Student: What surface does this minibinder cover?

Tutor: A patch of strands and neighbouring loops on elongation factor Tu, where hydrophobic side chains lie among charged ones. All structures and binding outcomes here are computed predictions, not laboratory measurements.

Student: The target sequence is: MDKPFLMPIEDVFSISGRGTVVTGRVERGIVKVGEELEIIGIRPTTKTTCTGVEMFRKLLDQGQAGDNIGALLRGVDREGVERGQVLAKPGTVKPHKKFVAEAYILTKDEGGRHTPFFTNYRPQFYFRTTDVTGIVSLPEGTEMVMPGDNITVDVELIVPIAMEEKLRFAIREGGRRSMSS

The binder starts as: DLDEAFVEELDGLEFDAERLRKFRRRRRRRGLMYAIKETLLDFLESEGDDEVDGLFSFIVFVVSFFRDRGLDRQLRRFREVVREANEEYERRRQ

Computed backbone of the complex, before any changes:
Amino acid sequence: MDKPFLMPIEDVFSISGRGTVVTGRVERGIVKVGEELEIIGIRPTTKTTCTGVEMFRKLLDQGQAGDNIGALLRGVDREGVERGQVLAKPGTVKPHKKFVAEAYILTKDEGGRHTPFFTNYRPQFYFRTTDVTGIVSLPEGTEMVMPGDNITVDVELIVPIAMEEKLRFAIREGGRRSMSS
Amino acid sequence: DLDEAFVEELDGLEFDAERLRKFRRRRRRRGLMYAIKETLLDFLESEGDDEVDGLFSFIVFVVSFFRDRGLDRQLRRFREVVREANEEYERRRQ
């Protein structure tokens, strides 16, 4: 509750002459009607103003952690916001394209890979509400990674994603989870 | 039945009796998505602050109803319906 506001965006609905509605579950903090917000990730960061907050059956003055809300945003058209971005308190969340992650590679019995993978593996990374393709680079001296291994890898995504330290994510390949962090 | 659940929950909003009657009639004639589309158009063509709040509330309601039931196909269709309603509204103003 005392952390800066952050809400991953799930759905986007633009209304002619009325603004854009985004929906999502508030991850942390509080948003209040009238507040300035940033839209972060995938595209260059932009600013907007929250002009309405609503939860199913309730018009609210604010939304807080745990709430599934709709937020009405001023000055943003349909093409200016998309699923996978986050709304956040200005200056509190940065987009990142490259990062270092520790990962445990699920075994076949755990629902993961049967086979090893190598540097330049290009899975889908699931962050909050969207998948993003990224390239995995293995540490120097490591040629492959076996199921059941814990390993530190470098990742470069094809688009930036709103991140903070310890953000958890999942790896998908063909609709199956193959690695977790 | 899904349609009946939708209408029952819609009745719990600040959704006046006349709008609810129209919604039920439209649903019987041409189905749920048609009724939703026509309701969006009614809000878009209305004037006043109460109608803006009603439109926002209705959108959040529809999203919540489909999302809570895991009806992803219907949610995607609703997104298209909103776009269609916007386009239809703009055509009517020209």

The first trial changes binder Leu44 to Phe, Asp53 to Asn and Asn86 to Glu. What happens?

Tutor: Predicted binding stays about the same, so the starting design is kept. Phe44 and Glu86 both reach target Ile15, and Glu86 trades a hydrogen bond to target Ser14's backbone for a salt bridge with target Arg78. Position 53 makes no lasting contact either way.

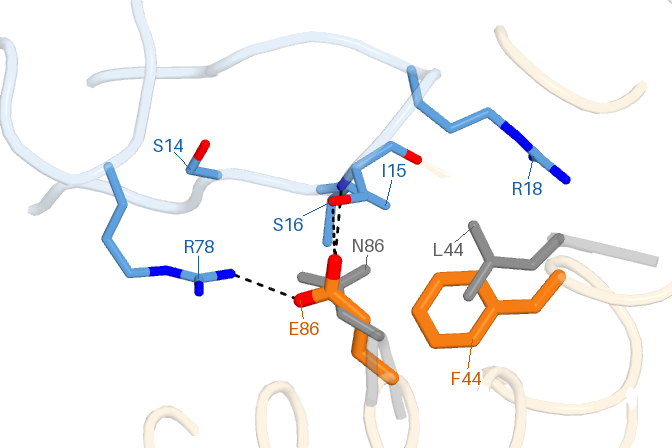
Asn86 to Glu and Leu44 to Phe, with old side chains gray, new ones orange, and target Ser14, Ile15, Ser16, Arg18 and Arg78 blue. Throughout, dashed lines are the polar contacts of just the one model drawn; the discussion ignores those that don't recur across predictions.

Student: What about Ile59 to Pro and Phe78 to Met?

Tutor: They are predicted to impair binding severely. Both original residues touch target Phe13, and the mutant cannot be placed reliably. Proline probably disrupts helix 4, the binder's main contact helix, though its effect isn't isolated.

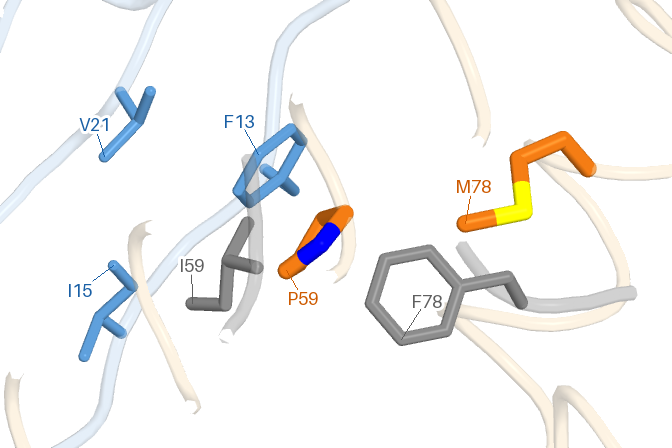
Ile59 to Pro and Phe78 to Met, with target Phe13, Ile15 and Val21.

Student: And Lys37 to Arg, Val52 to Leu and Ser64 to Arg?

Tutor: These are expected to help, giving the best design so far. In helix 4, the longer Leu52 keeps target Arg18 and reaches target Leu72, plausibly burying more hydrophobic surface. Position 64 moves from target Phe56 to Asn68, while 37 has no stable partner.

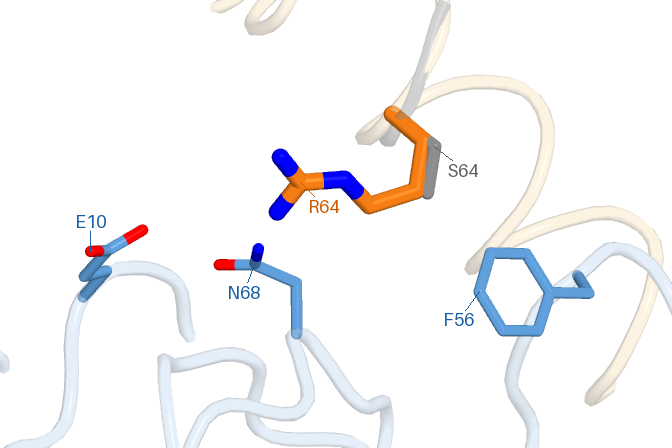
Ser64 to Arg, with target Glu10, Phe56 and Asn68.

Student: On that design, what do Val63 to Ala, Arg67 to Lys and Gln74 to Tyr do?

Tutor: They are predicted to improve binding and are carried forward. The contacts don't say why: Ala63 still touches target Phe13, position 74 stays unengaged, and Lys67 here lacks arginine's salt bridges to target Glu10 and Asp11.

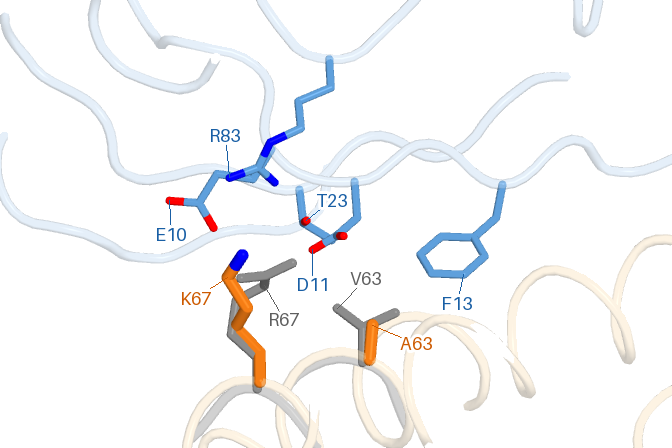
Arg67 to Lys and Val63 to Ala, with target Glu10, Asp11 and Phe13.

Student: Next, Leu13 to Lys, Leu52 to Ile and Lys67 to Asn?

Tutor: This variant is predicted to bind more weakly than the best design so far. Ile52, branching nearer the backbone, loses leucine's contacts with target Ile15 and Leu72. Lys13, in helix 1, puts positive charge beside target Arg57. These costs may outweigh Asn67's new hydrogen bond to target Glu10.

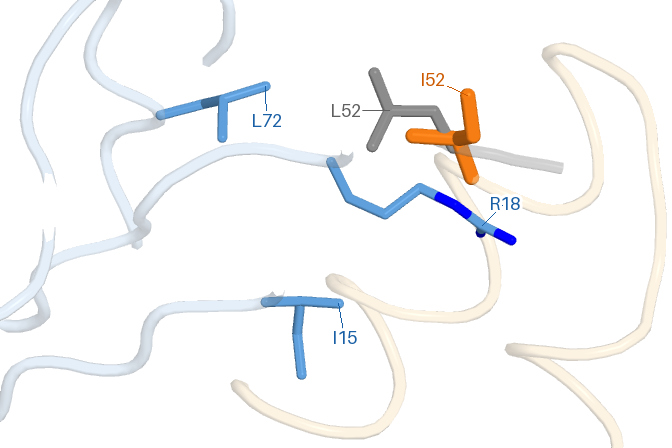
Leu52 to Ile, with target Ile15, Arg18 and Leu72.

Student: How about Leu13 to Tyr, Val60 to Ala and Phe61 to Thr?

Tutor: That set is expected to hurt. Tyr13 and Thr61 both lie against target Arg57, but the smaller Ala60 loses target Gly70, which may loosen packing midway along helix 4.

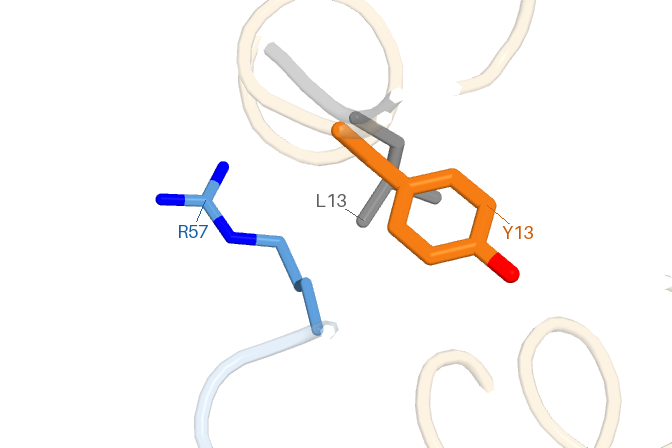
Leu13 to Tyr, with target Arg57.

Student: Ile59 to Leu with Leu75 to Tyr?

Tutor: Much weaker binding is predicted. Binder Leu59 keeps target Phe13 and Ile15 but loses Val21. In helix 5, Tyr75 meets target Phe13 and hydrogen-bonds to Asp11, both of which leucine only grazes. Isoleucine's shape may matter, or tyrosine's bulk may fit poorly.

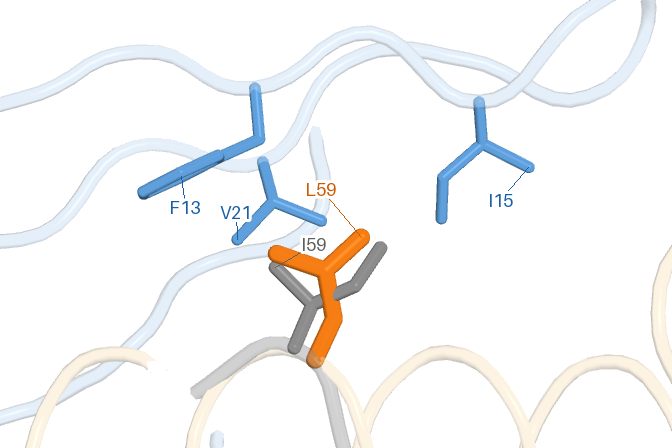
Ile59 to Leu, with target Phe13, Ile15 and Val21.

Student: What follows from Leu13 to Ala, Leu44 to Pro and Lys67 to Glu?

Tutor: Together they are predicted to impair binding. Glu67 sits near acidic target Glu10 and Asp11, suggesting repulsion. Ala13 nearly lets go of target Arg57, and proline may strain helix 3. The binder shifts, and its Phe56 loses target Gly52, Val53 and Glu54.

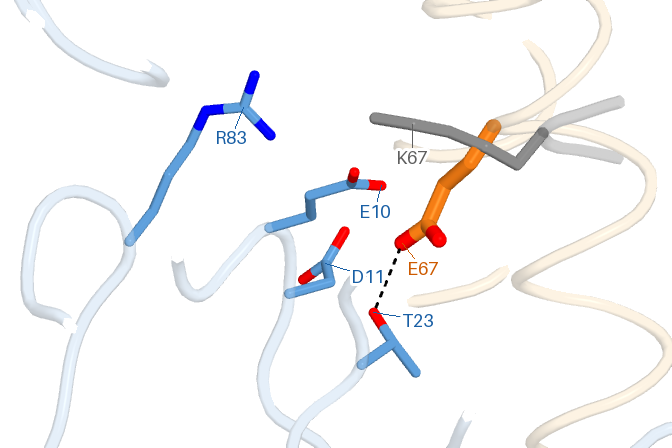
Lys67 to Glu, with target Glu10, Asp11, Thr23 and Arg83.

Student: And Leu44 to Phe with Leu52 to His?

Tutor: The pair is expected to hurt. His52 hydrogen-bonds to target Arg18 but gives up target Ile15 and Leu72, hinting that this spot prefers leucine's hydrophobic reach. Phe44 gains target Ile15 while losing a backbone hydrogen bond to Arg18.

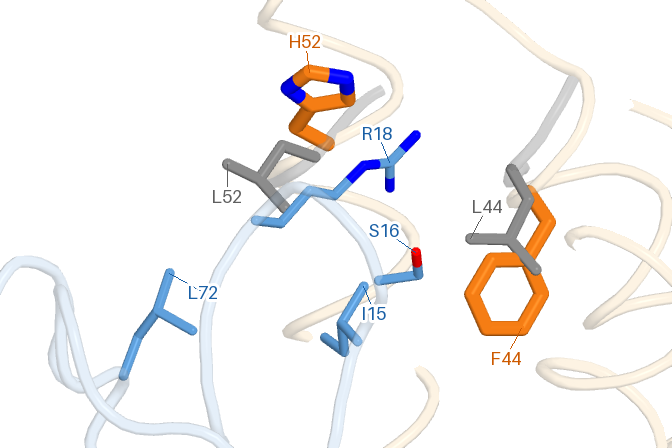
Leu52 to His and Leu44 to Phe, with target Ile15, Arg18 and Leu72.

Student: What happens with binder Phe56 to Ile and Phe61 to Gln?

Tutor: The design is predicted to bind far more weakly. The binder's Phe56 ring spreads across the target's strands. Ile56 keeps target Val21, Glu54, Leu59 and Leu72 but loses Gly52, Val53, Gly70 and Ala71, so a flat ring probably fills the space over those glycines better. Gln61 adds a hydrogen bond to target Glu54, apparently too little to compensate.

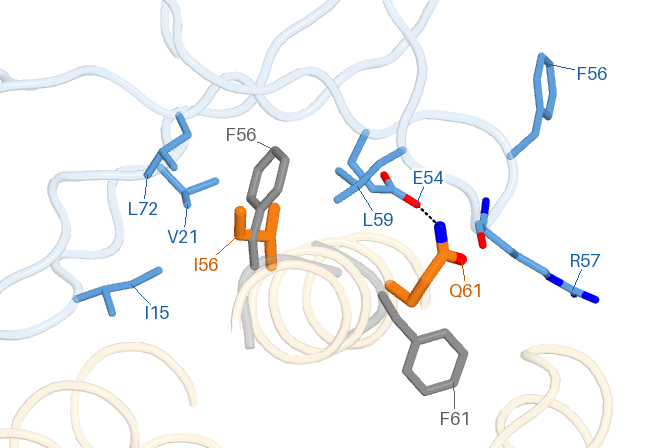
Phe56 to Ile and Phe61 to Gln, with target Val21, Glu54, Arg57, Leu59 and Leu72.

Student: What about Glu9 to Tyr and Leu55 to Glu?

Tutor: Predicted binding is essentially unchanged, and neither mutation is kept. Tyr9 loses a salt bridge with target Arg57 and touches target Phe56 instead. Glu55 keeps target Ile15 and gains a bridge to target Arg18, so the changes may cancel.

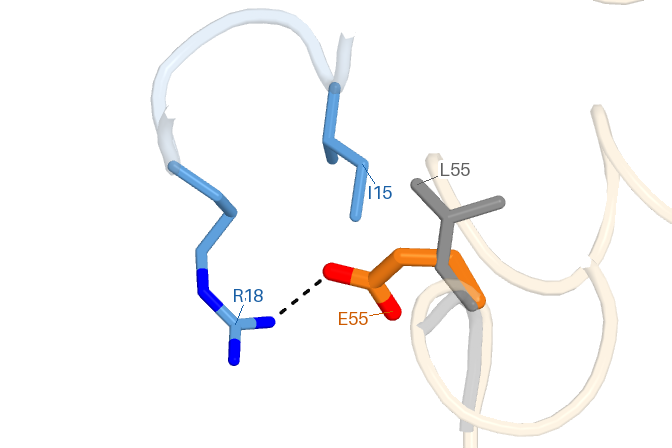
Leu55 to Glu, with target Ile15 and Arg18.

Student: Phe43 to Trp, Ala63 to Gly and Arg79 to Lys?

Tutor: They are expected to make little difference and aren't retained. Lys79 preserves the salt bridge to target Asp11 and the contact with target Phe13, which Gly63 only brushes. Either ring at 43 hardly reaches target Arg18.

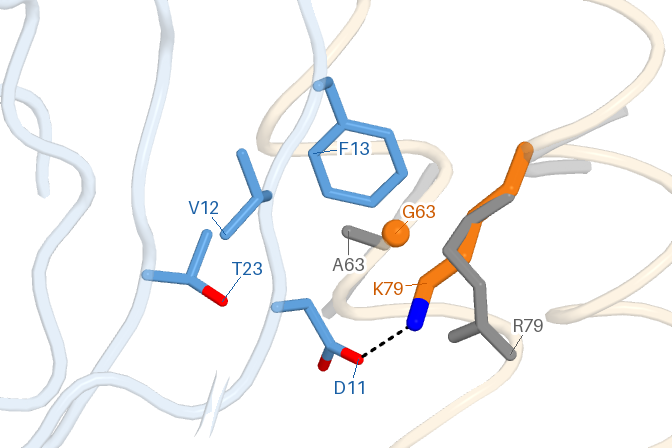
Arg79 to Lys and Ala63 to Gly, with target Asp11 and Phe13.

Student: How do Asp53 to Met and Ser57 to Leu fare?

Tutor: This variant is predicted to bind more tightly and becomes the best design so far. Met53 keeps target Leu59 and adds Leu72. Leu57 rests against target Glu54, Lys58 and Leu59, where serine makes scant contact. Together they likely extend helix 4's hydrophobic face.

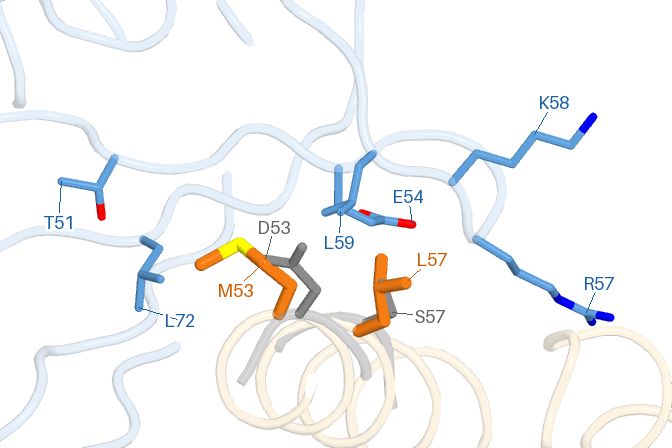
Ser57 to Leu and Asp53 to Met, with target Glu54, Lys58, Leu59 and Leu72.

Student: From there, Met53 to Leu, Leu55 to Phe and Phe56 to Tyr?

Tutor: These are expected to hurt badly. The original residues cover hydrophobic target Ile15, Val21, Leu59 and Leu72, and the mutant finds no dependable placement. Extra bulk or a buried hydroxyl could be responsible, but the trial doesn't separate them.

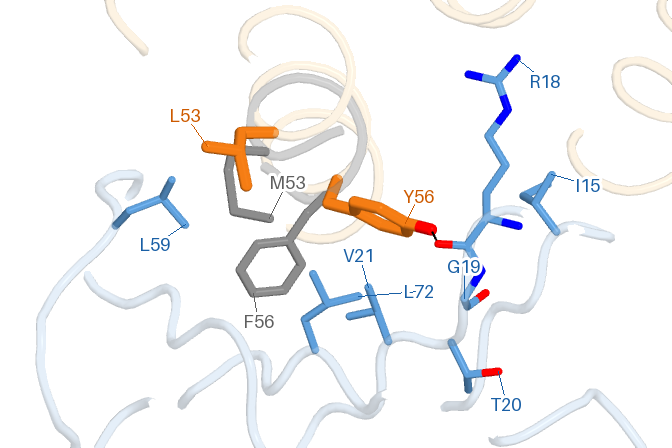
Phe56 to Tyr and Met53 to Leu, with target Ile15, Val21, Leu59 and Leu72.

Student: And Glu9 to Asp, Phe56 to Arg and Lys67 to Arg?

Tutor: They are predicted to impair binding greatly. Of the ring's partners, Arg56 keeps only target Leu72, and its charge probably suits this hollow poorly. Asp9 still pairs with target Arg57. Arg67 bridges to target Asp11, whereas Lys67 in the best design so far reaches Glu10 too.

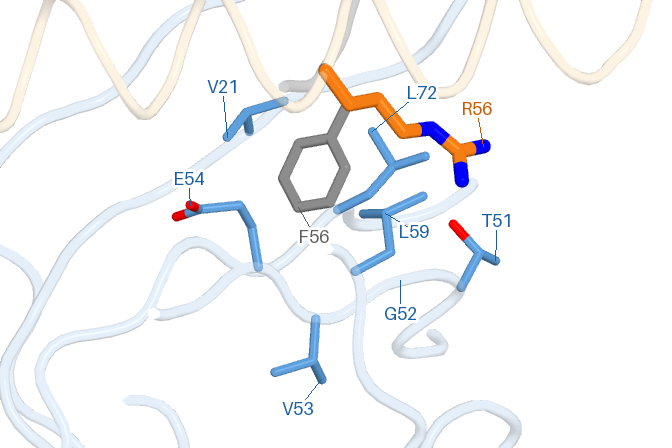
Phe56 to Arg, with target Val21, Gly52, Val53, Leu59 and Leu72.

Student: What of Leu52 to Val, Phe56 to Tyr and Val60 to Tyr?

Tutor: That design is predicted to bind much more weakly. Tyr56 loses most of phenylalanine's contacts and hydrogen-bonds to target Gly19's backbone, while Val52 loses target Ile15 and Leu72. Tyr60 gains hydrogen bonds to the backbone of target Asn68 and Ile69, which seemingly cannot replace the lost packing.

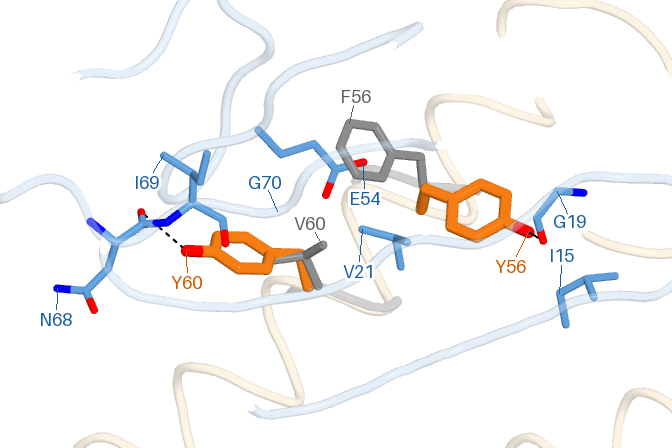
Phe56 to Tyr and Val60 to Tyr, with target Gly19, Val21, Asn68 and Ile69.

Student: Which design is best overall?

Tutor: The one that gains Met53 and Leu57, on top of Arg37, Leu52, Ala63, Arg64, Lys67 and Tyr74. It is predicted to bind far more tightly than the start, with a confidently modelled interface. Its sequence is: DLDEAFVEELDGLEFDAERLRKFRRRRRRRGLMYAIRETLLDFLESEGDDELMGLFLFIVFVARFFKDRGLDRYLRRFREVVREANEEYERRRQ

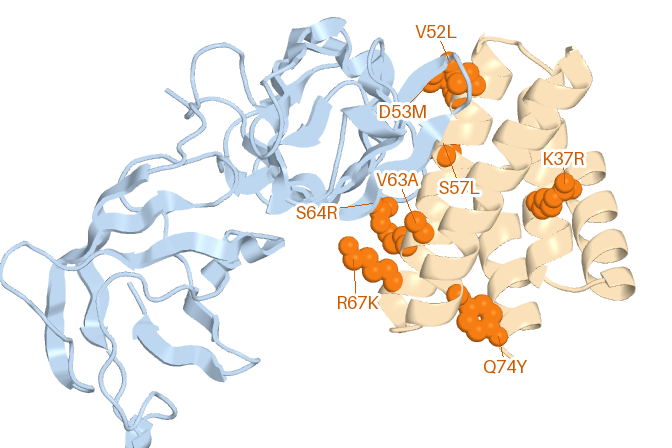
The final complex, with the target pale blue, the binder pale orange and side chains that differ from the start as orange spheres.

Student: So what does this target want from a binder?

Tutor: The predictions favor a hydrophobic helix face centred on binder Phe56, lying over target Gly52 and Gly70. Around it, binder Leu52, Met53 and Leu57 cover target Leu59 and Leu72, Ile59 fits against target Phe13, Ile15 and Val21, and Val60 meets target Gly70. Binder Ala63, Phe78 and Val82 surround target Phe13.

At the rim, they favor positive side chains at binder 67 and 79 near target Glu10 and Asp11, leucine at 13 against target Arg57, and hydrogen-bonding residues at 86 and 90 by target Ser16. Mutations come in groups, so individual roles are inferences, but the predictions argue against replacing binder Phe56, Ile59 or Leu52, putting proline in the helices, or placing acid at 67.